An arginine on a loop between two helices marked one edge of the binding site on the target, a HEAT repeat protein from Actinomycetes. The starting design was a 66-residue minibinder of two helices joined by a loop. All structures and changes in binding described here were predicted by computation, and none was measured.

Target sequence: MPEGEEPELAGVLATQLGRGERETRLSLSRALIALGEVIMPTLRAAMTDLDPRVRQHAIATERLSRDPDAGFEFAIEEAKRIVALGTTGQEG

Starting design: SLFEELERLEREAKRVDRKIHDFAQVIIANASGNPDVKAAYLRYLSSLLREGERVYRKIEKVAAQM

The predicted pose of the binder on its target:
Amino acid sequence: MPEGEEPELAGVLATQLGRGERETRLSLSRALIALGEVIMPTLRAAMTDLDPRVRQHAIATERLSRDPDAGFEFAIEEAKRIVALGTTGQEG
Amino acid sequence: SLFEELERLEREAKRVDRKIHDFAQVIIANASGNPDVKAAYLRYLSSLLREGERVYRKIEKVAAQM
């Protein structure tokens, strides 16, 4: 199959991140970081997804990949602020 | 009954959630620099995520009938 699966995968990831148990969402985020370059196209697609839950989790995961010591709670709160600022700016 | 079907689907969703968690732990513990291994991990993780999505869609369908 061609390399066109990133948007579909971002959508299924969003479903799990919006509905999964807290522990599973944390484990999933850590696994995505461990996958590294192979998941980066999917993460980049997810960072611009129409669903703000997808955007915030993708942003948090990318943040942790740059600074693993930051911690998931801080990364997710930072990502929530980034998503909220983007939404406010779009309402313009 | 719709309630019994919803209960069954929610148990299924919990089982899939556990599978995702368990495999995520495998990835965390065994991630290497080998891109072929990482691609295989991503393919299997993707299949689990799709399984979860199918269960959630069924839950939504049943809940809409209630």

Each mutant was made from the current lead, at first the starting design, and compared with it. Substituted residues belong to the binder, and the partners they contact belong to the target.

## Mutant 1

The substitutions were I to V at position 20, I to M at 28 and E to V at 60. On helix 1, I20 had touched target Q16 and T24, and I28 had covered S27, R30 and A31. E60, on helix 2, had paired with target R19.

Under these substitutions, predicted binding was essentially unaffected, and the lead stayed. M28 kept the same partners, V20 touched only T24, and V60 lost the salt bridge, which may therefore have contributed little.

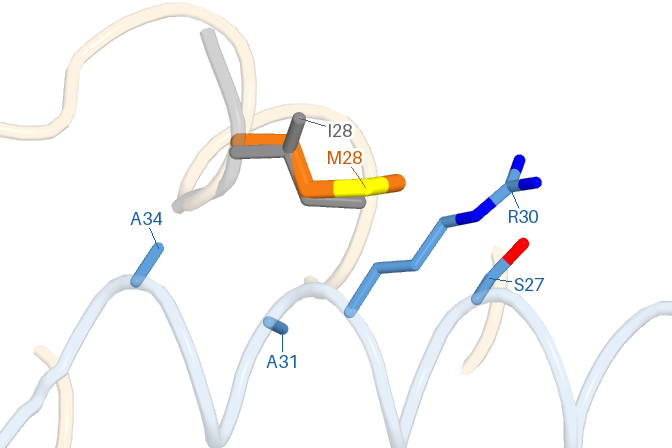
I to M at position 28 beside target S27, R30, A31 and A34, with the old side chain gray, the new one orange and the target's residues blue. Only one of the repeated predictions is pictured each time, with dashes for its possible hydrogen bonds; the text counts only contacts that most of the models share.

## Mutant 2

This mutant combined S to R at position 32, A to P at 39 and S to R at 46. S32, in the loop, had no stable partner, while A39 and S46 on helix 2 only grazed target V38 and L9, respectively.

Its affinity was estimated to be higher, and it became the current lead. R46 formed a salt bridge with target E5 and rested on L9, R32 brushed A34, and P39 made no lasting contact. A long cation plausibly suited this acidic end of the site, though no substitution was tested alone.

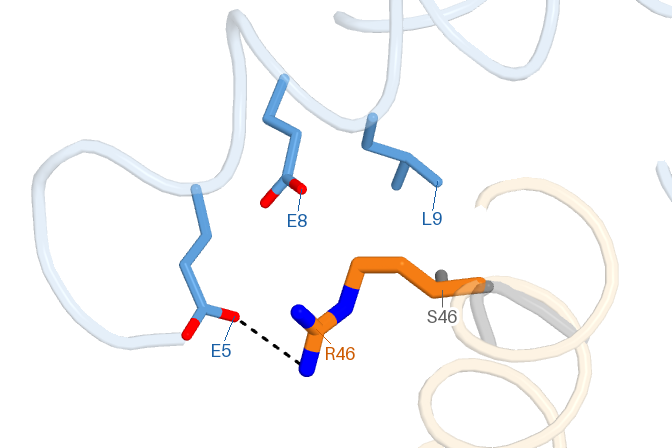
S to R at position 46, with target E5, E8 and L9.

## Mutant 3

Here the changes were D to K at position 17 and L to Y at both 42 and 49. D17, on helix 1, had hydrogen-bonded to target Q16, T24 and the E21 backbone. On helix 2, L42 had touched M1 and L9, and L49 had lain against V12, L13 and Q16.

Binding was assessed as far weaker than the lead's, and the model could not place the binder reliably. The charge reversal or crowding by the tyrosines could have been responsible.

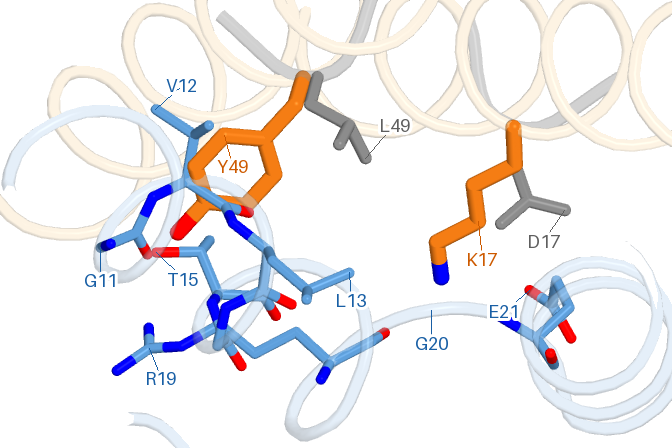
L to Y at position 49 and D to K at 17, laid onto the earlier pose near target V12, L13, R19 and E21.

## Mutant 4

Helix 2 received K to I at position 38 and Y to E at 56. K38 had hydrogen-bonded to the backbone of target A34 and L35, and Y56 had lain against T15 and R19.

With this pair, predicted binding improved, and both were carried forward. The pose shifted: I38 sat on target E5, E6 and L9, E56 had no stable partner, and binder H21 gained a hydrogen bond to the target's E23 backbone. Nonpolar packing on L9 may have favored the new placement.

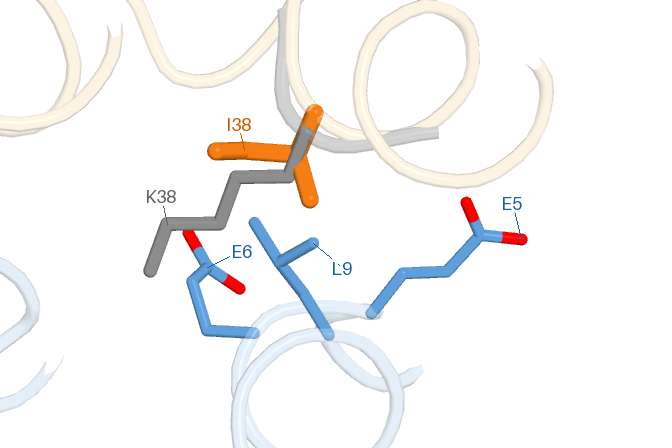
K to I at position 38 near target E5, E6 and L9, with the old binder laid onto the new pose.

## Mutant 5

The substitutions were A to L at position 24, L to I at 42 and E to D at 53. A24, on helix 1, had touched target S27 and L28. L42 had contacted E8, L9 and V12, and E53 on helix 2 had no steady partner.

Estimated affinity rose, making this the current lead. L24 put a larger side chain against the same partners, I42 kept E8 and L9, and D53 formed a salt bridge with target R19. Fuller packing and the charge pair could both have helped.

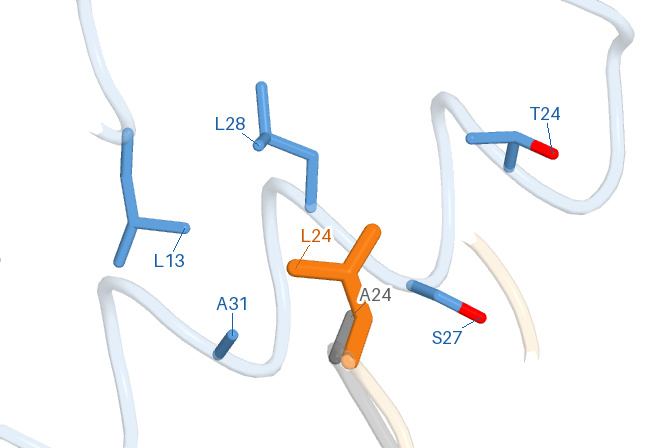
A to L at position 24, with target L13, T24, S27, L28 and A31.

## Mutant 6

This mutant carried D to Q at position 17, R to Q at 46 and D to W at 53. D17 had hydrogen-bonded to target T24 and the E21 backbone, R46 had paired with E8, and D53 with R19.

Its computed binding was much weaker than the lead's. In a shifted pose, Q17 bonded to target Q16, Q46 touched L9 and W53 touched P7. Removing the charges cost both salt bridges, which probably had helped hold the binder in register.

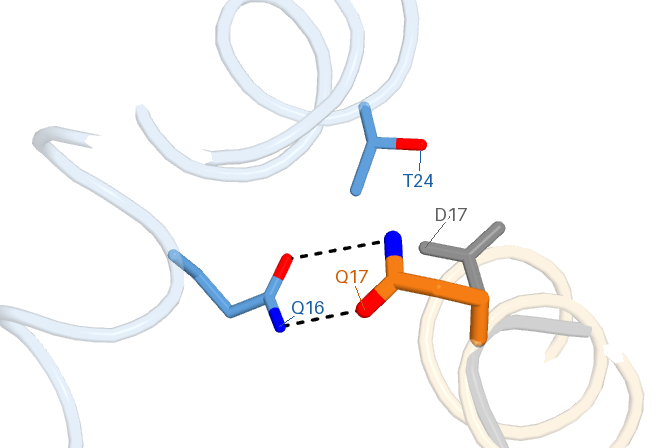
D to Q at position 17 near target Q16 and T24, with the old binder laid onto the new pose.

## Mutant 7

The changes were I to E at position 27, R to T at 32 and L to M at 45. I27, on helix 1, had touched target L9 and A31. R32 had bonded to the A34 backbone, and L45 on helix 2 had covered V12 and L13.

Under these changes, predicted binding was far worse. M45 kept the same partners and T32 touched target A34 and L35, but E27 lost contact. A carboxylate facing a nonpolar patch was the likeliest cause.

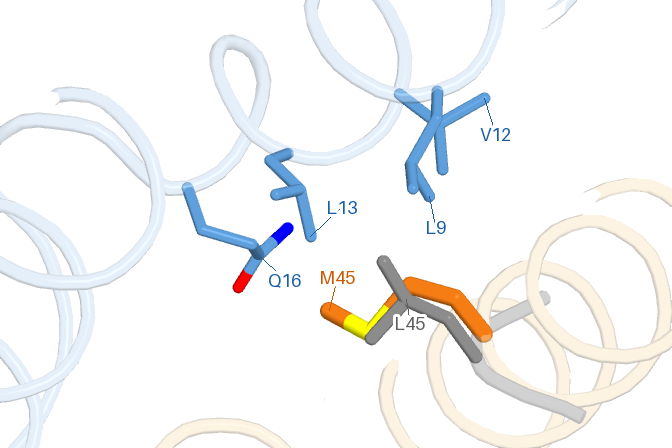
L to M at position 45, with target L9, V12, L13 and Q16.

## Mutant 8

This set was I to E at position 28, R to Y at 46 and L to D at 49. I28 had covered target S27, R30 and A31, R46 had paired with E8, and L49 had rested on Q16.

Affinity was estimated to be far below the lead's. The binder took a different pose, with Y46 near target H57, D49 paired with R25 and E28 unengaged. Replacing nonpolar contacts with acids probably undermined the original placement.

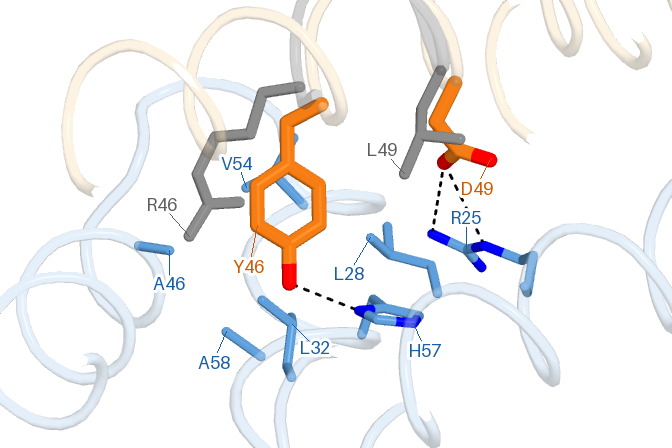
R to Y at position 46 and L to D at 49 near target R25, L28 and H57, with the old binder laid onto the new pose.

## Mutant 9

The substitutions were I to L at position 20, R to Y at 32 and L to P at 45. I20 had grazed target T24, R32 had bonded to the A34 backbone, and L45 had covered V12 and L13.

The modelled binding was far weaker than the lead's. L20 reached target Q16 and T24, but Y32 had no partner and P45 only skimmed L9 and V12. Proline in the middle of helix 2 may have distorted it as well as removing packing.

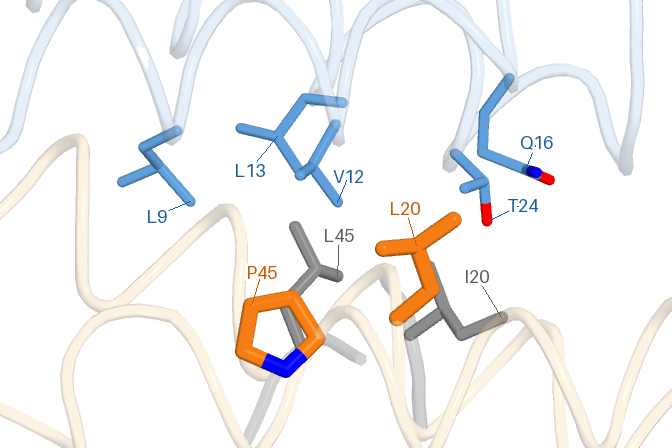
L to P at position 45 and I to L at 20, with target L9, V12, L13, Q16 and T24.

## Mutant 10

This mutant paired D to Y at position 17 with P to R at 35. D17 had bonded to target T24 and the E21 backbone, and P35, at the start of helix 2, had grazed E6.

With these substitutions, predicted binding worsened. R35 touched target E6 without forming a salt bridge, Y17 lost contact, and binder H21 lost its hydrogen bonds. The ring apparently could not replace the acid beside the target's loop.

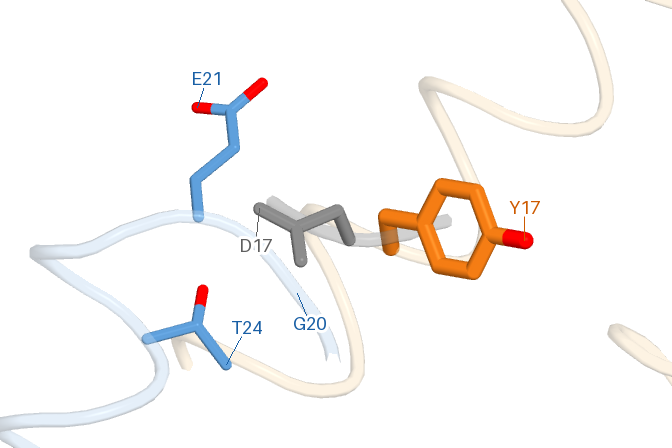
D to Y at position 17, with target G20, E21 and T24.

## Mutant 11

Helix 2 received P to W at position 35, Y to L at 41 and L to F at 49. P35 and Y41 had lightly touched target E6 and L9, respectively, and L49 had rested on Q16.

Estimated affinity was lower than the lead's. W35 reached target L35, L41 lost contact, and F49 spread over V12, Q16 and R19. Binder I27 and I28 lost some packing, so the added bulk may have unseated helix 1.

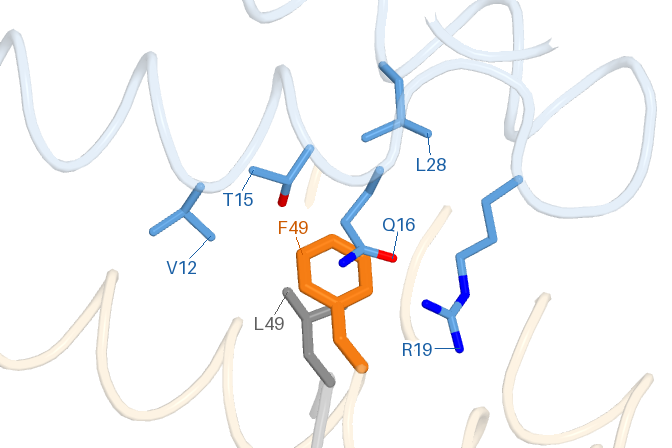
L to F at position 49, with target V12, T15, Q16, R19 and L28.

## Mutant 12

The changes were Q to S at position 25, I to E at 42 and L to N at 49. Q25, on helix 1, had hydrogen-bonded to target S27. I42 had touched E8 and L9, and L49 had touched Q16.

Binding was computed to be much weaker, and the pose shifted. S25 lost its bond, E42 moved to target V12, and N49 bonded to Q16. Serine was probably too short, and E42 may have been repelled by target E8.

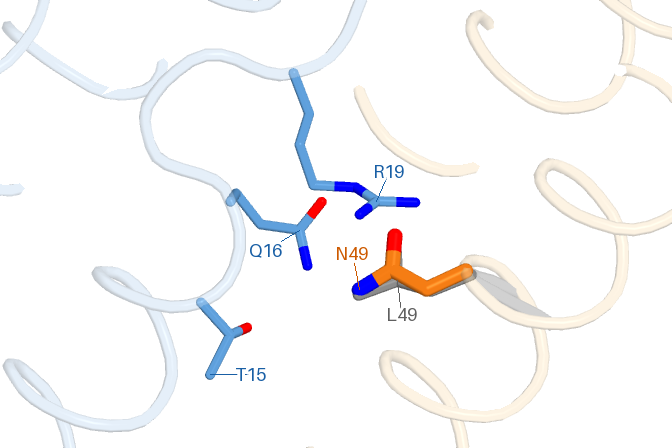
L to N at position 49 near target T15, Q16 and R19, with the old binder laid onto the new pose.

## Mutant 13

This mutant combined K to L at position 14, I to D at 38 and I to F at 42. K14, on helix 1, had brushed target E21. I38 had covered E5, E6 and L9, and I42 had touched E8 and L9.

Under this combination, predicted binding fell sharply. L14 touched target E21 and F42 added V12, but D38 disengaged and binder R46 lost its salt bridge. Aspartate was likely a poor neighbor for the target's glutamates.

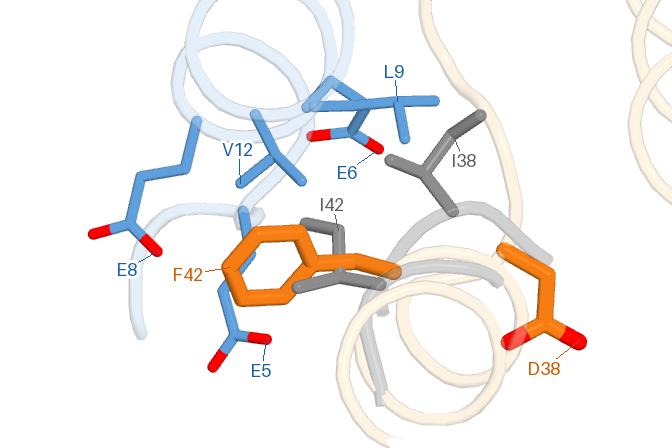
I to F at position 42 and I to D at 38, with target E5, E6, E8, L9 and V12.

## Mutant 14

The substitutions were D to E at position 17 and L to I at 45. D17 had bonded to target T24 and the E21 backbone, and L45 had covered V12 and L13.

Affinity was estimated to be close to that of the lead, which was retained. E17 preserved those hydrogen bonds despite nearing the like charge of target E21. I45 packed only lightly, and binder D53 lost its salt bridge. Keeping an acid and an aliphatic side chain seemed sufficient.

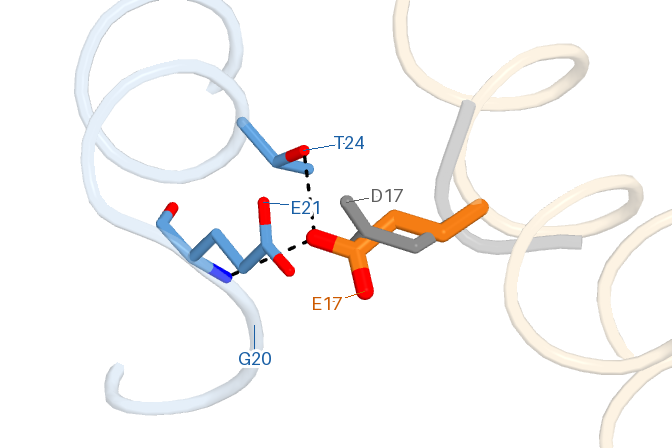
D to E at position 17, with target G20, E21 and T24.

## Mutant 15

Helix 1 received H to K at position 21, L to K at 24 and Q to H at 25. H21 had bonded to target S27 and the E23 backbone, L24 had touched S27 and L28, and Q25 had bonded to S27.

Predicted binding was far weaker than the lead's, and no dependable pose emerged. Disrupting the bonds around target S27 while pressing a charge against L28 could explain this.

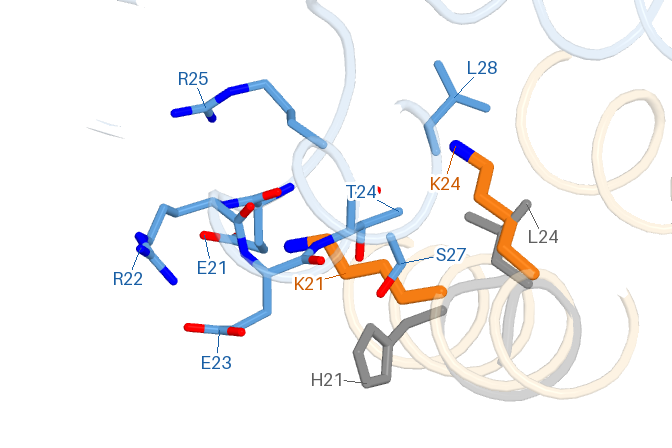
L to K at position 24 and H to K at 21, laid onto the earlier pose near target E23, T24, S27 and L28.

## Mutant 16

The changes were D to T at position 17 and I to R at 42. D17 had bonded to target T24 and the E21 backbone, and I42 had touched E8 and L9.

With both in place, computed binding was far worse. R42 formed salt bridges with target E5 and E8, but the pose shifted, T17 lost contact and binder H21 loosened. The new charge pairs apparently could not offset the losses on helix 1.

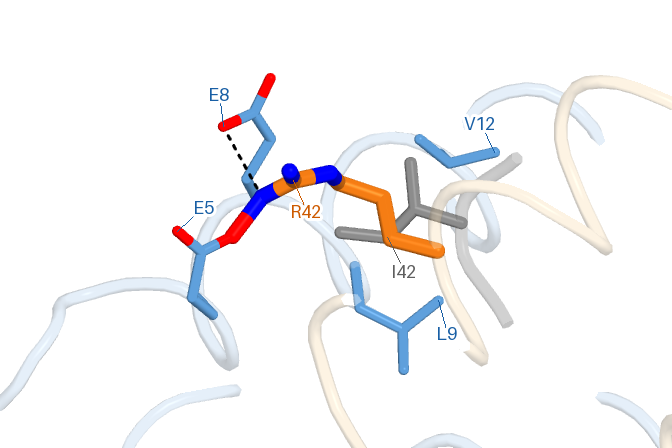
I to R at position 42, with target E5, E8, L9 and V12.

## Mutant 17

This mutant carried P to D at position 39 and D to N at 53. P39 had rested on target E5, and D53 had paired with R19.

Its estimated affinity was lower than the lead's. D39 made a backbone hydrogen bond with target E5 but brought like charges together, and N53 only grazed R19. Either electrostatic change could have been responsible.

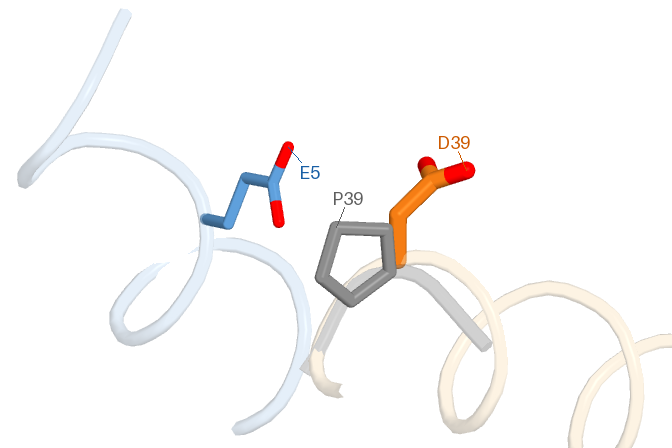
P to D at position 39, with target E5.

## The final design

Mutant 5 was the best design overall and carried the substitutions of mutants 2, 4 and 5. It was predicted to bind far better than the starting design, with a confidently modelled interface.

Final sequence: SLFEELERLEREAKRVDRKIHDFLQVIIANARGNPDVIPAYIRYLRSLLREGDRVERKIEKVAAQM

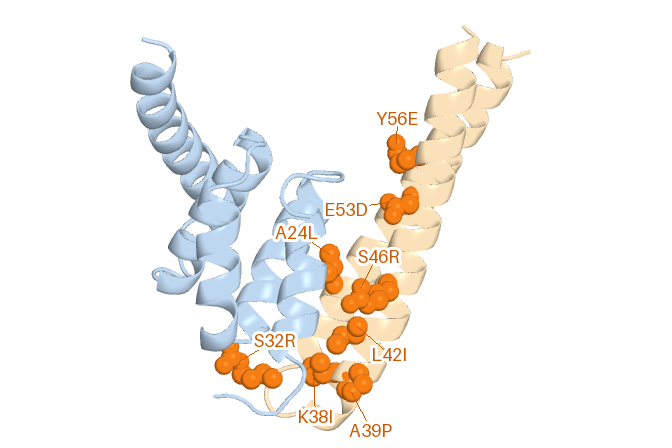
The final complex, with the target pale blue, the binder pale orange and the side chains that differ from the start as orange spheres.

## What the target wanted

On binder helix 1, the predictions favored an acid at position 17, either D or E, to hydrogen-bond with target T24 and the E21 backbone. They favored H21 and Q25 as partners for target S27, and nonpolar side chains at 24, 27 and 28 against target L28, L9 and A31. In the loop, R32 reached the target's A34 backbone.

On helix 2, they favored aliphatic residues at 38, 42, 45 and 49, along target L9, V12, L13 and Q16. Flanking these, R46 paired with target E8 and D53 with R19, although one mutant lost the latter pair with little predicted change.

The predictions argued against charges at the nonpolar positions, acids near target E5, E6 and E8, aromatics at 42 or 49, proline at 45 and loss of the acid at 17. Because every mutant combined substitutions, these single-position preferences remained inferences.